Interviewer: What surface does the binder cover?

Designer: A patch of strands, arginine-rich loops and a little helix on a nitroreductase family deazaflavin-dependent oxidoreductase from a Deltaproteobacteria bacterium. All structures and outcomes here come from computation, not from experiment.

Interviewer: The target sequence is MSRLKPHPIFTPMNLKEGSSVVAHLTTIGRKTGQPRTVELRFVYYRGRFYASSSRVQGKHWCQNMLKNPAVEMKVKGETVACIATRVTDDDLRTEILTSRASPRDMDRVVFEIKPRS

The starting binder, a 72-residue minibinder, is QSYEELFDLLMPVVEKKLASMPFKSPAARQRARNRLMGKIEDFLQDYQAAAKRGEEMSAEALAAKFEALIAQ

The predicted pose of the binder on its target:
């Protein structure tokens, strides 16, 4: 975690490092091209939001992000253009999934939602 | 009803389910708890879709439906 460089766009929101944050994620529908919004619980670290799923094949937001990583996050009323990527770093993945604020199973796929600069 | 309120509504159902199950170790109990928390998220995502279609339900009905879902 200490190797992540902070992204300042969420700093004014005063979000606590390692906390869980409920926010809206909007993805581009992979079949329709239409925006699809879901409310999820994220882990917040260093200006980035992390979400996970064990049902990637059955989740529209997962499939949409794998097809088109351009997403939007709406957090505390602010909409921010972001890029969604799958987390492949094992240490980061473990830290997210063992987060005290939002612990999950270790076999889940983790996505990083990072602001576009 | 906010997402946080709905999540908090369903956590007691998870704890009740865990209390009804035998576990070989504290680690096994924690893994089951983590799995059930993920089921809350899946369930609430499905509910959000239903609520947008006008299929809202009371807190009591929602909790009962979730409890039935995880009764396996």
């Amino acid at each position: 975690m200490s190797r992540l460089k902070p992204h300042p766009i969420f700093t004014p929101m005063n979000l606590k490092e390692g906390s869980s944050v409920v926010a809206h994620l909007t993805t581009i529908g992979r079949k329709t091209g239409q925006p699809r919004t879901v409310e999820l619980r994220f882990v917040y670290y260093r200006g980035r939001f992390y979400a996970s799923s064990s049902r990637v094949q059955g989740k529209h937001w997962c499939q949409n992000m794998l097809k088109n990583p351009a997403v939007e996050m709406k957090v505390k009323g602010e909409t921010v253009a972001c890029i969604a990527t799958r987390v492949t770093d094992d240490d980061l993945r473990t830290e997210i999934l063992t987060s005290r604020a939002s612990p999950r199973d270790m076999d889940r796929v983790v996505f990083e939602i990072k602001p576009r600069s | 009803q906010s997402y946080e309120e709905l999540f908090d509504l369903l956590m007691p159902v998870v704890e009740k389910k865990l209390a009804s199950m035998p576990f070989k170790s504290p680690a096994a109990r924690q893994r089951a708890r983590n799995r059930l928390m993920g089921k809350i998220e899946d369930f609430l995502q499905d509910y959000q879709a239903a609520a947008k279609r006008g299929e809202e339900m009371s807190a009591e009905a929602l909790a009962a439906k979730f409890e039935a879902l995880i009764a396996q």

How does it sit?

Designer: Its first helix meets target Val22 and Arg41, while its second runs from Pro103 to Thr37. Changes are always in the binder, and each trial is compared with the parent sequence, the best so far.

Interviewer: Trial 1 puts glutamate in place of Arg35 and phenylalanine in place of Met37, both in the second helix. The arginine grazes target Asp105; the methionine rests on Pro103.

Designer: The pair underperforms in silico, with no reliable pose. Glutamate may repel Asp105, or the ring may crowd that loop.

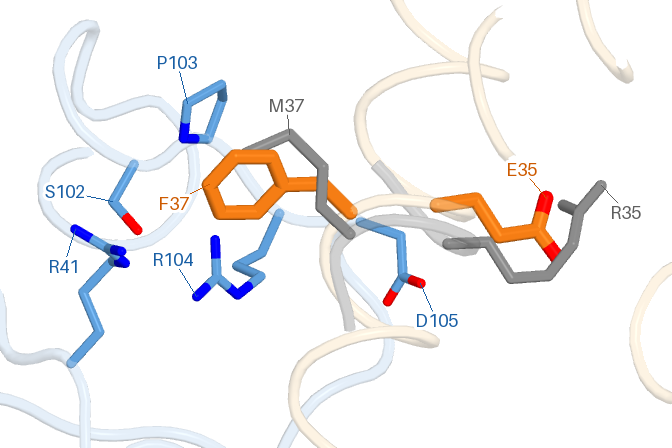
Glutamate in place of Arg35 and phenylalanine in place of Met37 near target Pro103 and Asp105, with old side chains gray, new ones orange and target residues blue. These views use one predicted model apiece and draw its polar contacts as dashes; only those that persist from model to model count as bonds in the text.

Interviewer: Trial 2 has glutamine in place of Tyr3, which lies against target Val22, Glu39 and Leu40, and histidine in place of Gln48, which hydrogen-bonds to Glu39's backbone.

Designer: The modelled interaction gets weaker, and its placement is uncertain. Histidine may fit poorly against that strand, though the changes aren't separated.

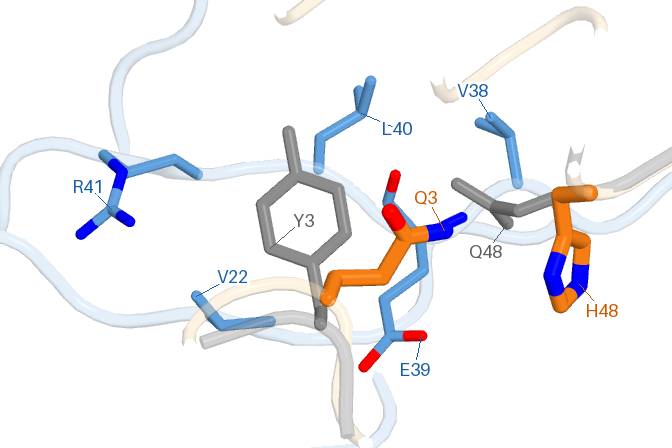
Glutamine in place of Tyr3 and histidine in place of Gln48, overlaid on the parent pose near target Val22 and Glu39.

Interviewer: Trial 3 uses arginine in place of Glu4, which salt-bridges target Arg41, and histidine in place of Asn34, which touches Pro103 and bonds to Arg104's backbone.

Designer: It underperforms in silico and finds no convincing pose. Like charges facing each other may be responsible, or the loss of asparagine's hydrogen bond.

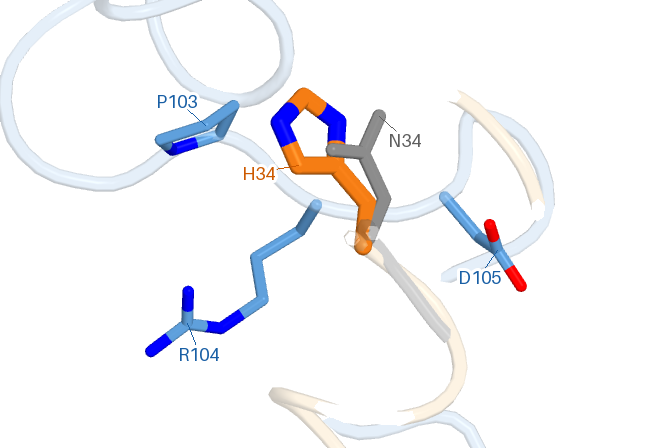
Histidine in place of Asn34, overlaid on the parent pose beside target Pro103 and Arg104.

Interviewer: What about trial 4, aspartate in place of Glu4 and leucine in place of Met37, the residues at target Arg41 and Pro103?

Designer: The modelled interaction is essentially unchanged. Aspartate keeps the salt bridge, so a shorter acid apparently suffices. Leucine only brushes the target loop.

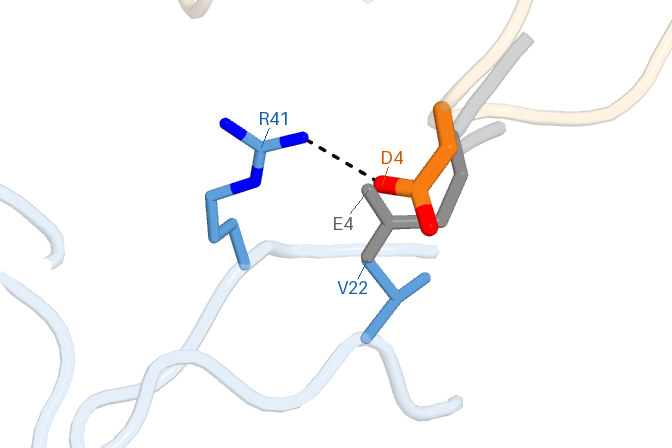
Aspartate in place of Glu4, with target Val22 and Arg41.

Interviewer: Trial 5 returns to glutamine in place of Tyr3, on the target's strands, with lysine in place of Arg35, near Asp105.

Designer: It holds level in silico. Glutamine touches target Glu39 and bonds to it through its own backbone, while lysine meets Asp105. That casts suspicion on the histidine in trial 2.

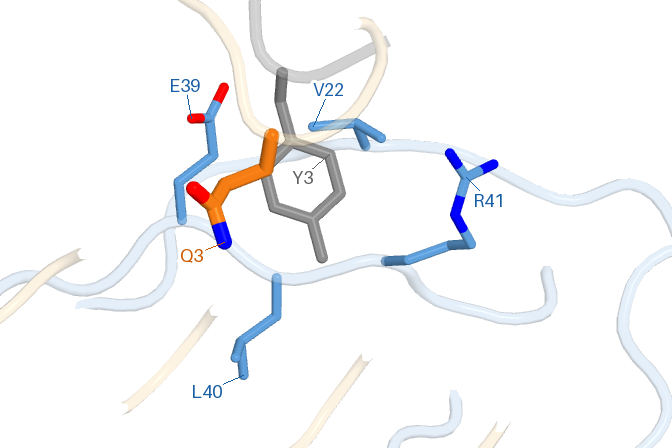
Glutamine in place of Tyr3, with target Val22, Glu39 and Arg41.

Interviewer: Trial 6 has alanine in place of Gln30, which skims target Pro103, and methionine in place of Gln48, Glu39's partner.

Designer: Here the modelled interaction gets weaker, without a dependable pose. Methionine's side chain cannot make glutamine's hydrogen bond, which may matter more than the marginal contact at Gln30.

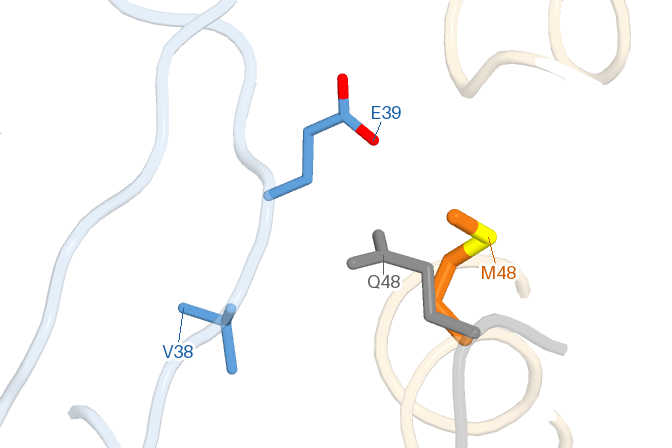
Methionine in place of Gln48, with target Val38 and Glu39.

Interviewer: Trial 7 combines aspartate in place of Glu4, opposite target Arg41, with lysine in place of Glu41, which salt-bridges target Arg104 and Arg108.

Designer: It underperforms badly in silico, and no pose is trustworthy. The aspartate is tolerated in trial 4, so the likely cause is a positive charge pushed between arginines.

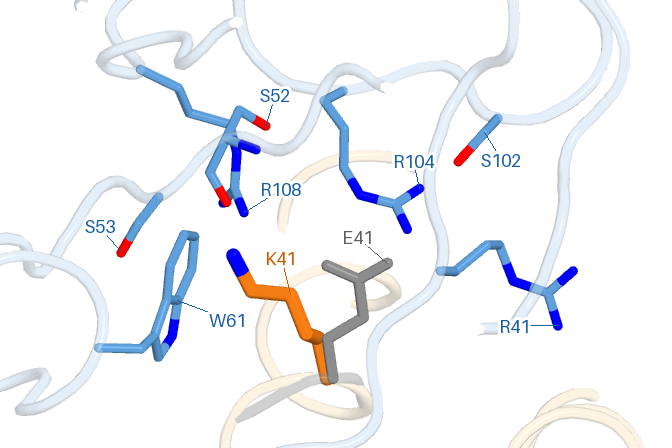
Lysine in place of Glu41, overlaid on the parent pose near target Arg104 and Arg108.

Interviewer: Trial 8 puts alanine in place of Asp8, a first-helix residue with no lasting contact, and aspartate in place of Lys52, which bonds to target Thr37's backbone.

Designer: The modelled interaction gets stronger, and this becomes the parent sequence. Neither new residue holds a steady contact, so the reason is unclear. Elsewhere, binder Asp46 takes over a salt bridge to target Lys59 from Asp42, and Tyr3 reaches target Arg41.

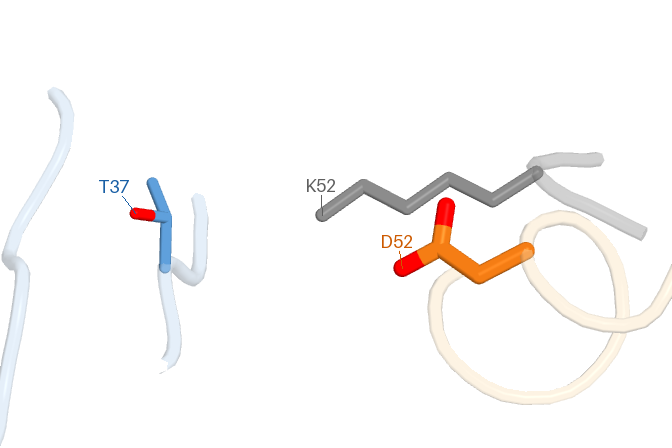
Aspartate in place of Lys52, with target Thr37.

Interviewer: Trial 9 tries tryptophan in place of Gly38, just touching target Arg104 and Arg108, and tyrosine in place of Gln45, which hydrogen-bonds to Lys59 and Trp61.

Designer: The modelled interaction gets much weaker, with no credible pose. Both positions sit close against the target, probably leaving little room for aromatic rings.

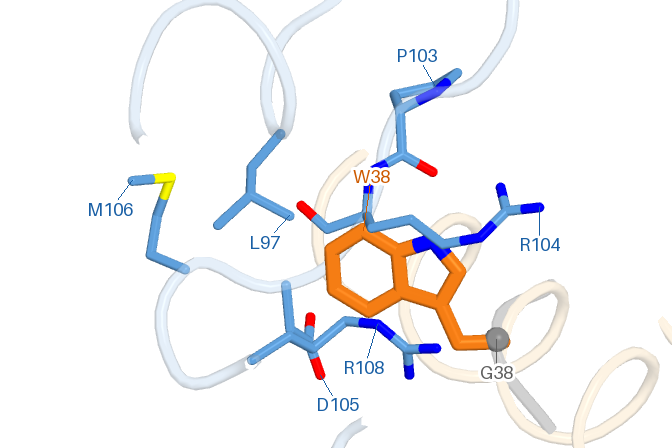
Tryptophan in place of Gly38, overlaid on the parent pose near target Arg104 and Arg108.

Interviewer: Trial 10 has serine in place of Gln48, bonded to target Glu39's backbone, and glutamate in place of Ala49, which has no regular partner.

Designer: It outperforms the parent sequence by a wide margin in silico and replaces it. Serine keeps the hydrogen bond, and both new residues touch target Val38. Glutamate also lies against His60 and bonds to the backbone of His60 and Trp61, plausibly accepting hydrogen bonds from exposed amides in that helix.

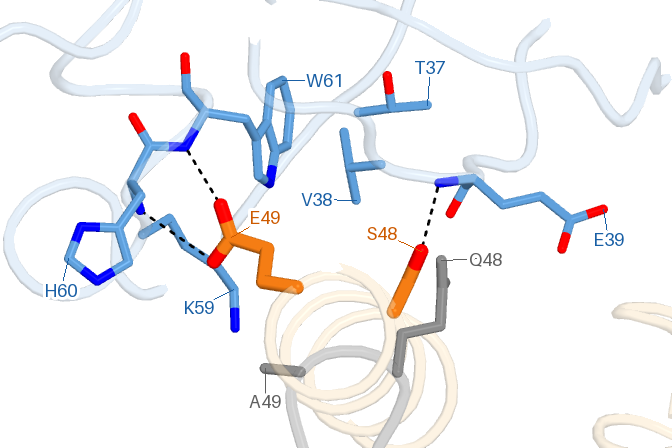
Serine in place of Gln48 and glutamate in place of Ala49, with target Val38, Glu39, His60 and Trp61.

Interviewer: In trial 11, it's leucine in place of Arg35, which grazes target Asp105, and glutamate in place of Asp52, now resting on Thr37.

Designer: The modelled interaction stays about the same. Leucine touches Asp105, and glutamate reaches target Arg36 and bonds to Thr37's backbone. Added contacts at these edges seem to bring little.

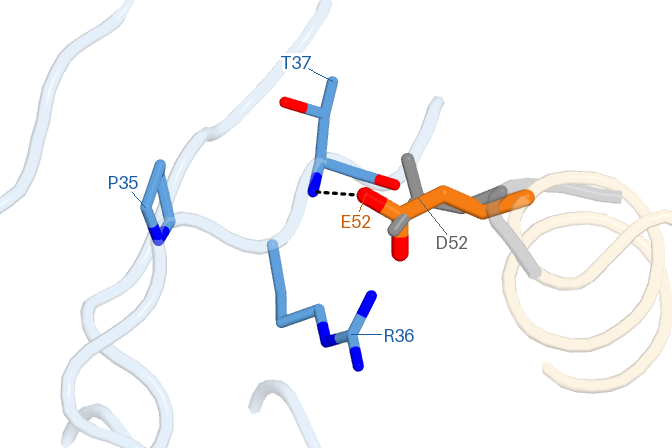
Glutamate in place of Asp52, with target Arg36 and Thr37.

Interviewer: Trial 12 takes alanine in place of Glu41, paired with target Arg104, and glutamate in place of Asp42, which engages Ser54, Lys59 and Arg108.

Designer: The design severely underperforms in silico and has no settled pose. Alanine removes a salt bridge, and the longer acid may overshoot aspartate's partners. Either could be responsible.

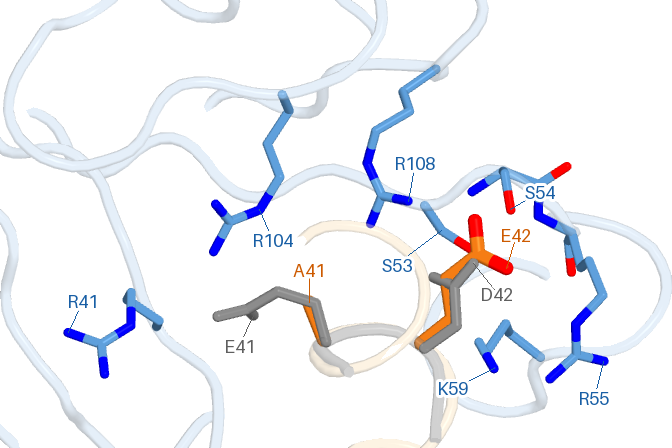
Alanine in place of Glu41 and glutamate in place of Asp42, overlaid on the parent pose near target Ser54, Arg104 and Arg108.

Interviewer: Trial 13 puts threonine in place of that same Asp42 and lysine in place of Gln45, which nestles against target Leu40, Lys59 and Trp61, bonding to Ser52 and Trp61.

Designer: A far weaker modelled interaction results, with no reliable placement. Losing an acid and adding a base probably both sit badly beside target Lys59 and Arg108.

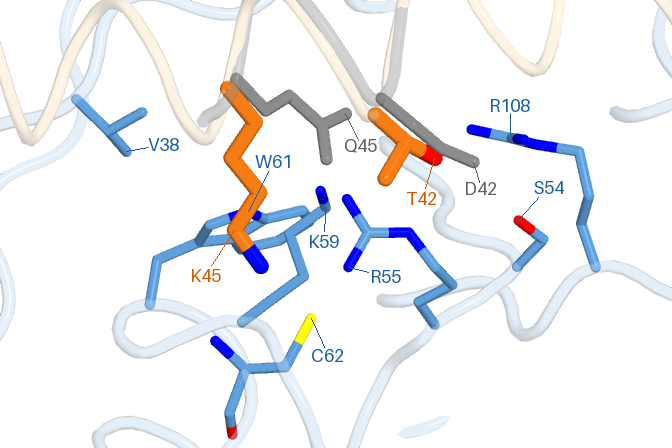
Threonine in place of Asp42 and lysine in place of Gln45, overlaid on the parent pose near target Lys59, Trp61 and Arg108.

Interviewer: Trial 14 has arginine in place of Tyr3, against target Val22, Glu39 and Arg41, and serine in place of Asp46, which salt-bridges Arg55 and Lys59.

Designer: In silico it underperforms heavily, leaving the pose in doubt. Arginine may repel target Arg41, while serine cannot offset the charge of Arg55 and Lys59.

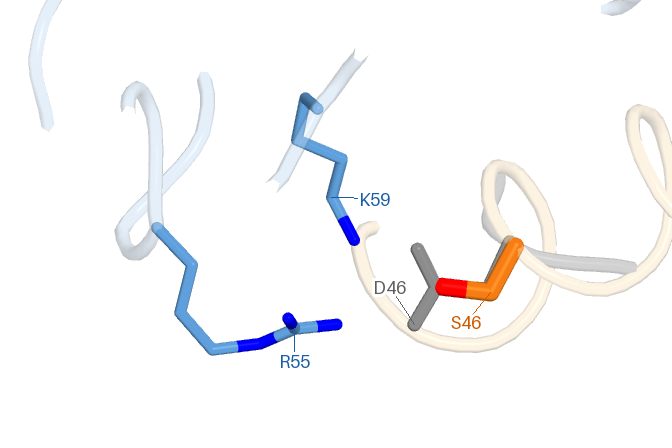
Serine in place of Asp46, overlaid on the parent pose beside target Arg55 and Lys59.

Interviewer: Trial 15 uses alanine in place of Glu49, bonded to target His60 and Trp61, and glutamate in place of Asp52, on Thr37.

Designer: The modelled interaction gets weaker. Alanine merely brushes target Val38, while the new glutamate repeats its contacts from trial 11, where nothing suffers overall. That points to Glu49's backbone hydrogen bonds as the costly loss.

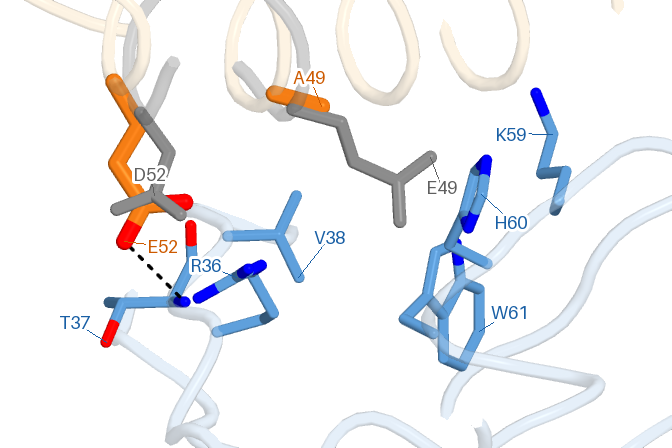
Alanine in place of Glu49 and glutamate in place of Asp52, with target Thr37, His60 and Trp61.

Interviewer: And trial 16, glutamate in place of Tyr3, on the target's strands, with leucine in place of Gln45, bonded to Ser52 and Trp61?

Designer: It greatly underperforms in silico, with no clear pose. Leucine's side chain cannot hydrogen-bond, and glutamate may repel target Glu39. Every replacement of Gln45 so far accompanies a large predicted loss, though never as a lone change.

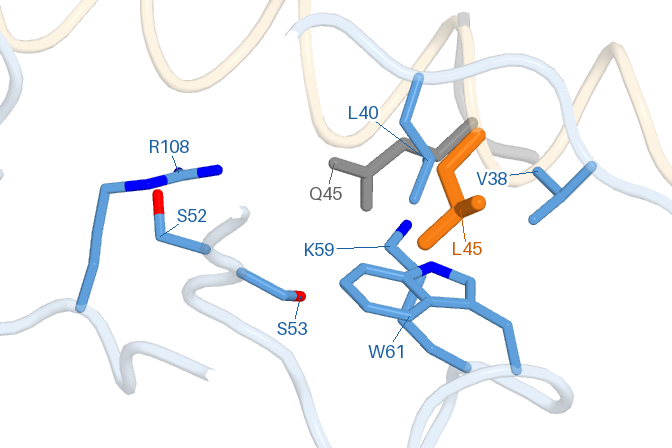
Leucine in place of Gln45, overlaid on the parent pose near target Leu40, Ser52 and Trp61.

Interviewer: Trial 17 puts valine in place of Phe23, a loop residue without steady target contact, and glutamate in place of Met37, now only skimming target Pro103 and Arg104.

Designer: This outperforms the parent sequence in silico and is carried forward. Valine makes no steady contact, glutamate just grazes Arg104, and binder Arg35 settles against Asp105. Extra negative charge near the target's arginines may help, but the contacts explain little.

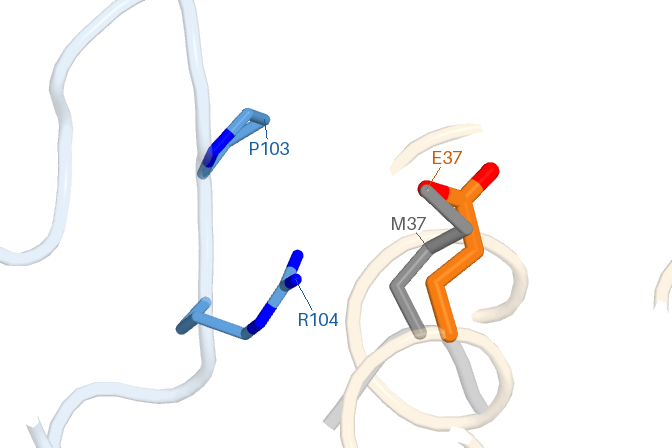
Glutamate in place of Met37, with target Pro103 and Arg104.

Interviewer: Trial 18 has proline in place of Gln1, at the free tip, and asparagine in place of Glu4, which touches target Val22 and salt-bridges Arg41.

Designer: The modelled interaction hardly shifts. Proline stays clear of the target and asparagine only brushes Val22, so that salt bridge appears dispensable here.

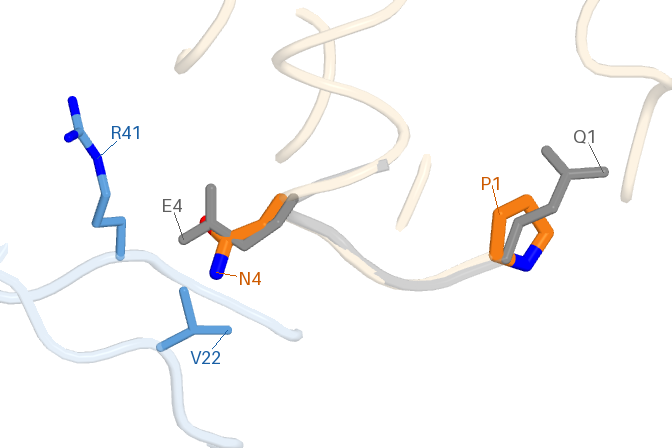
Proline in place of Gln1 and asparagine in place of Glu4, with target Val22 and Arg41.

Interviewer: Trial 19 tries valine in place of Tyr3, against target Val22, Glu39 and Arg41, and proline in place of Gly38, near Arg104 and Arg108.

Designer: It underperforms in silico. Valine keeps Glu39 and Arg41 but loses Val22. Proline meets target Pro103 and Asp105, while binder Glu41 trades its salt bridge with Arg104 for one with target Arg41. Proline may distort the helix, though the smaller valine could also contribute.

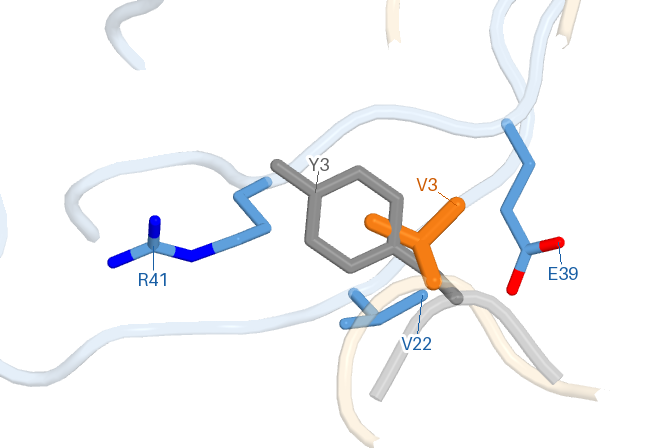
Valine in place of Tyr3, with target Val22, Glu39 and Arg41.

Interviewer: Which design comes out best overall?

Designer: The one from trial 17, which also carries the changes from trials 8 and 10. Its modelled interaction is far stronger than the starting binder's, and the predicted interface is confident.

Its sequence is QSYEELFALLMPVVEKKLASMPVKSPAARQRARNRLEGKIEDFLQDYSEAADRGEEMSAEALAAKFEALIAQ

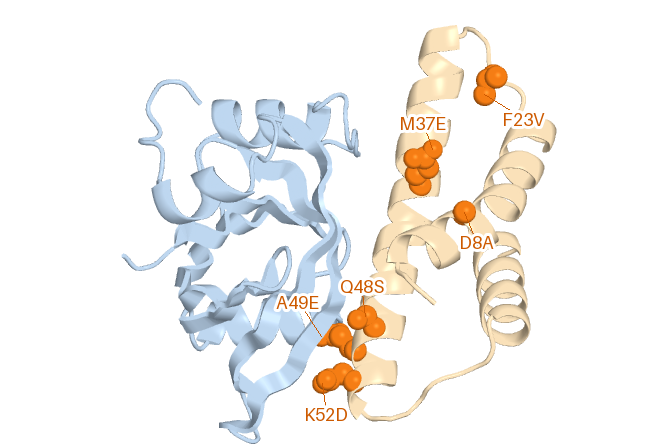
The whole final complex, with the target pale blue, the binder pale orange and side chains that differ from the start as orange spheres.

Interviewer: What does this target want from a binder?

Designer: The predictions favor an acidic helix face. Binder Glu41, Asp42 and Asp46 answer target Arg104, Arg108 and Lys59. Gln45 supplies a neutral, hydrogen-bonding side chain beside Ser52 and Trp61. A small polar Ser48 bonds to Glu39's backbone, and Glu49 to the backbone of His60 and Trp61.

Around that core, binder Tyr3 covers the target's strands, though glutamine is tolerated. Position 4 accepts an acid or asparagine, 35 takes arginine, lysine or leucine, and 52 suits either acid.

The predictions disfavor positive charge at 41 or 45, removing the central acids, bulk or proline at 38, and histidine or methionine at 48. Since the changes come in pairs, these individual preferences remain inferences.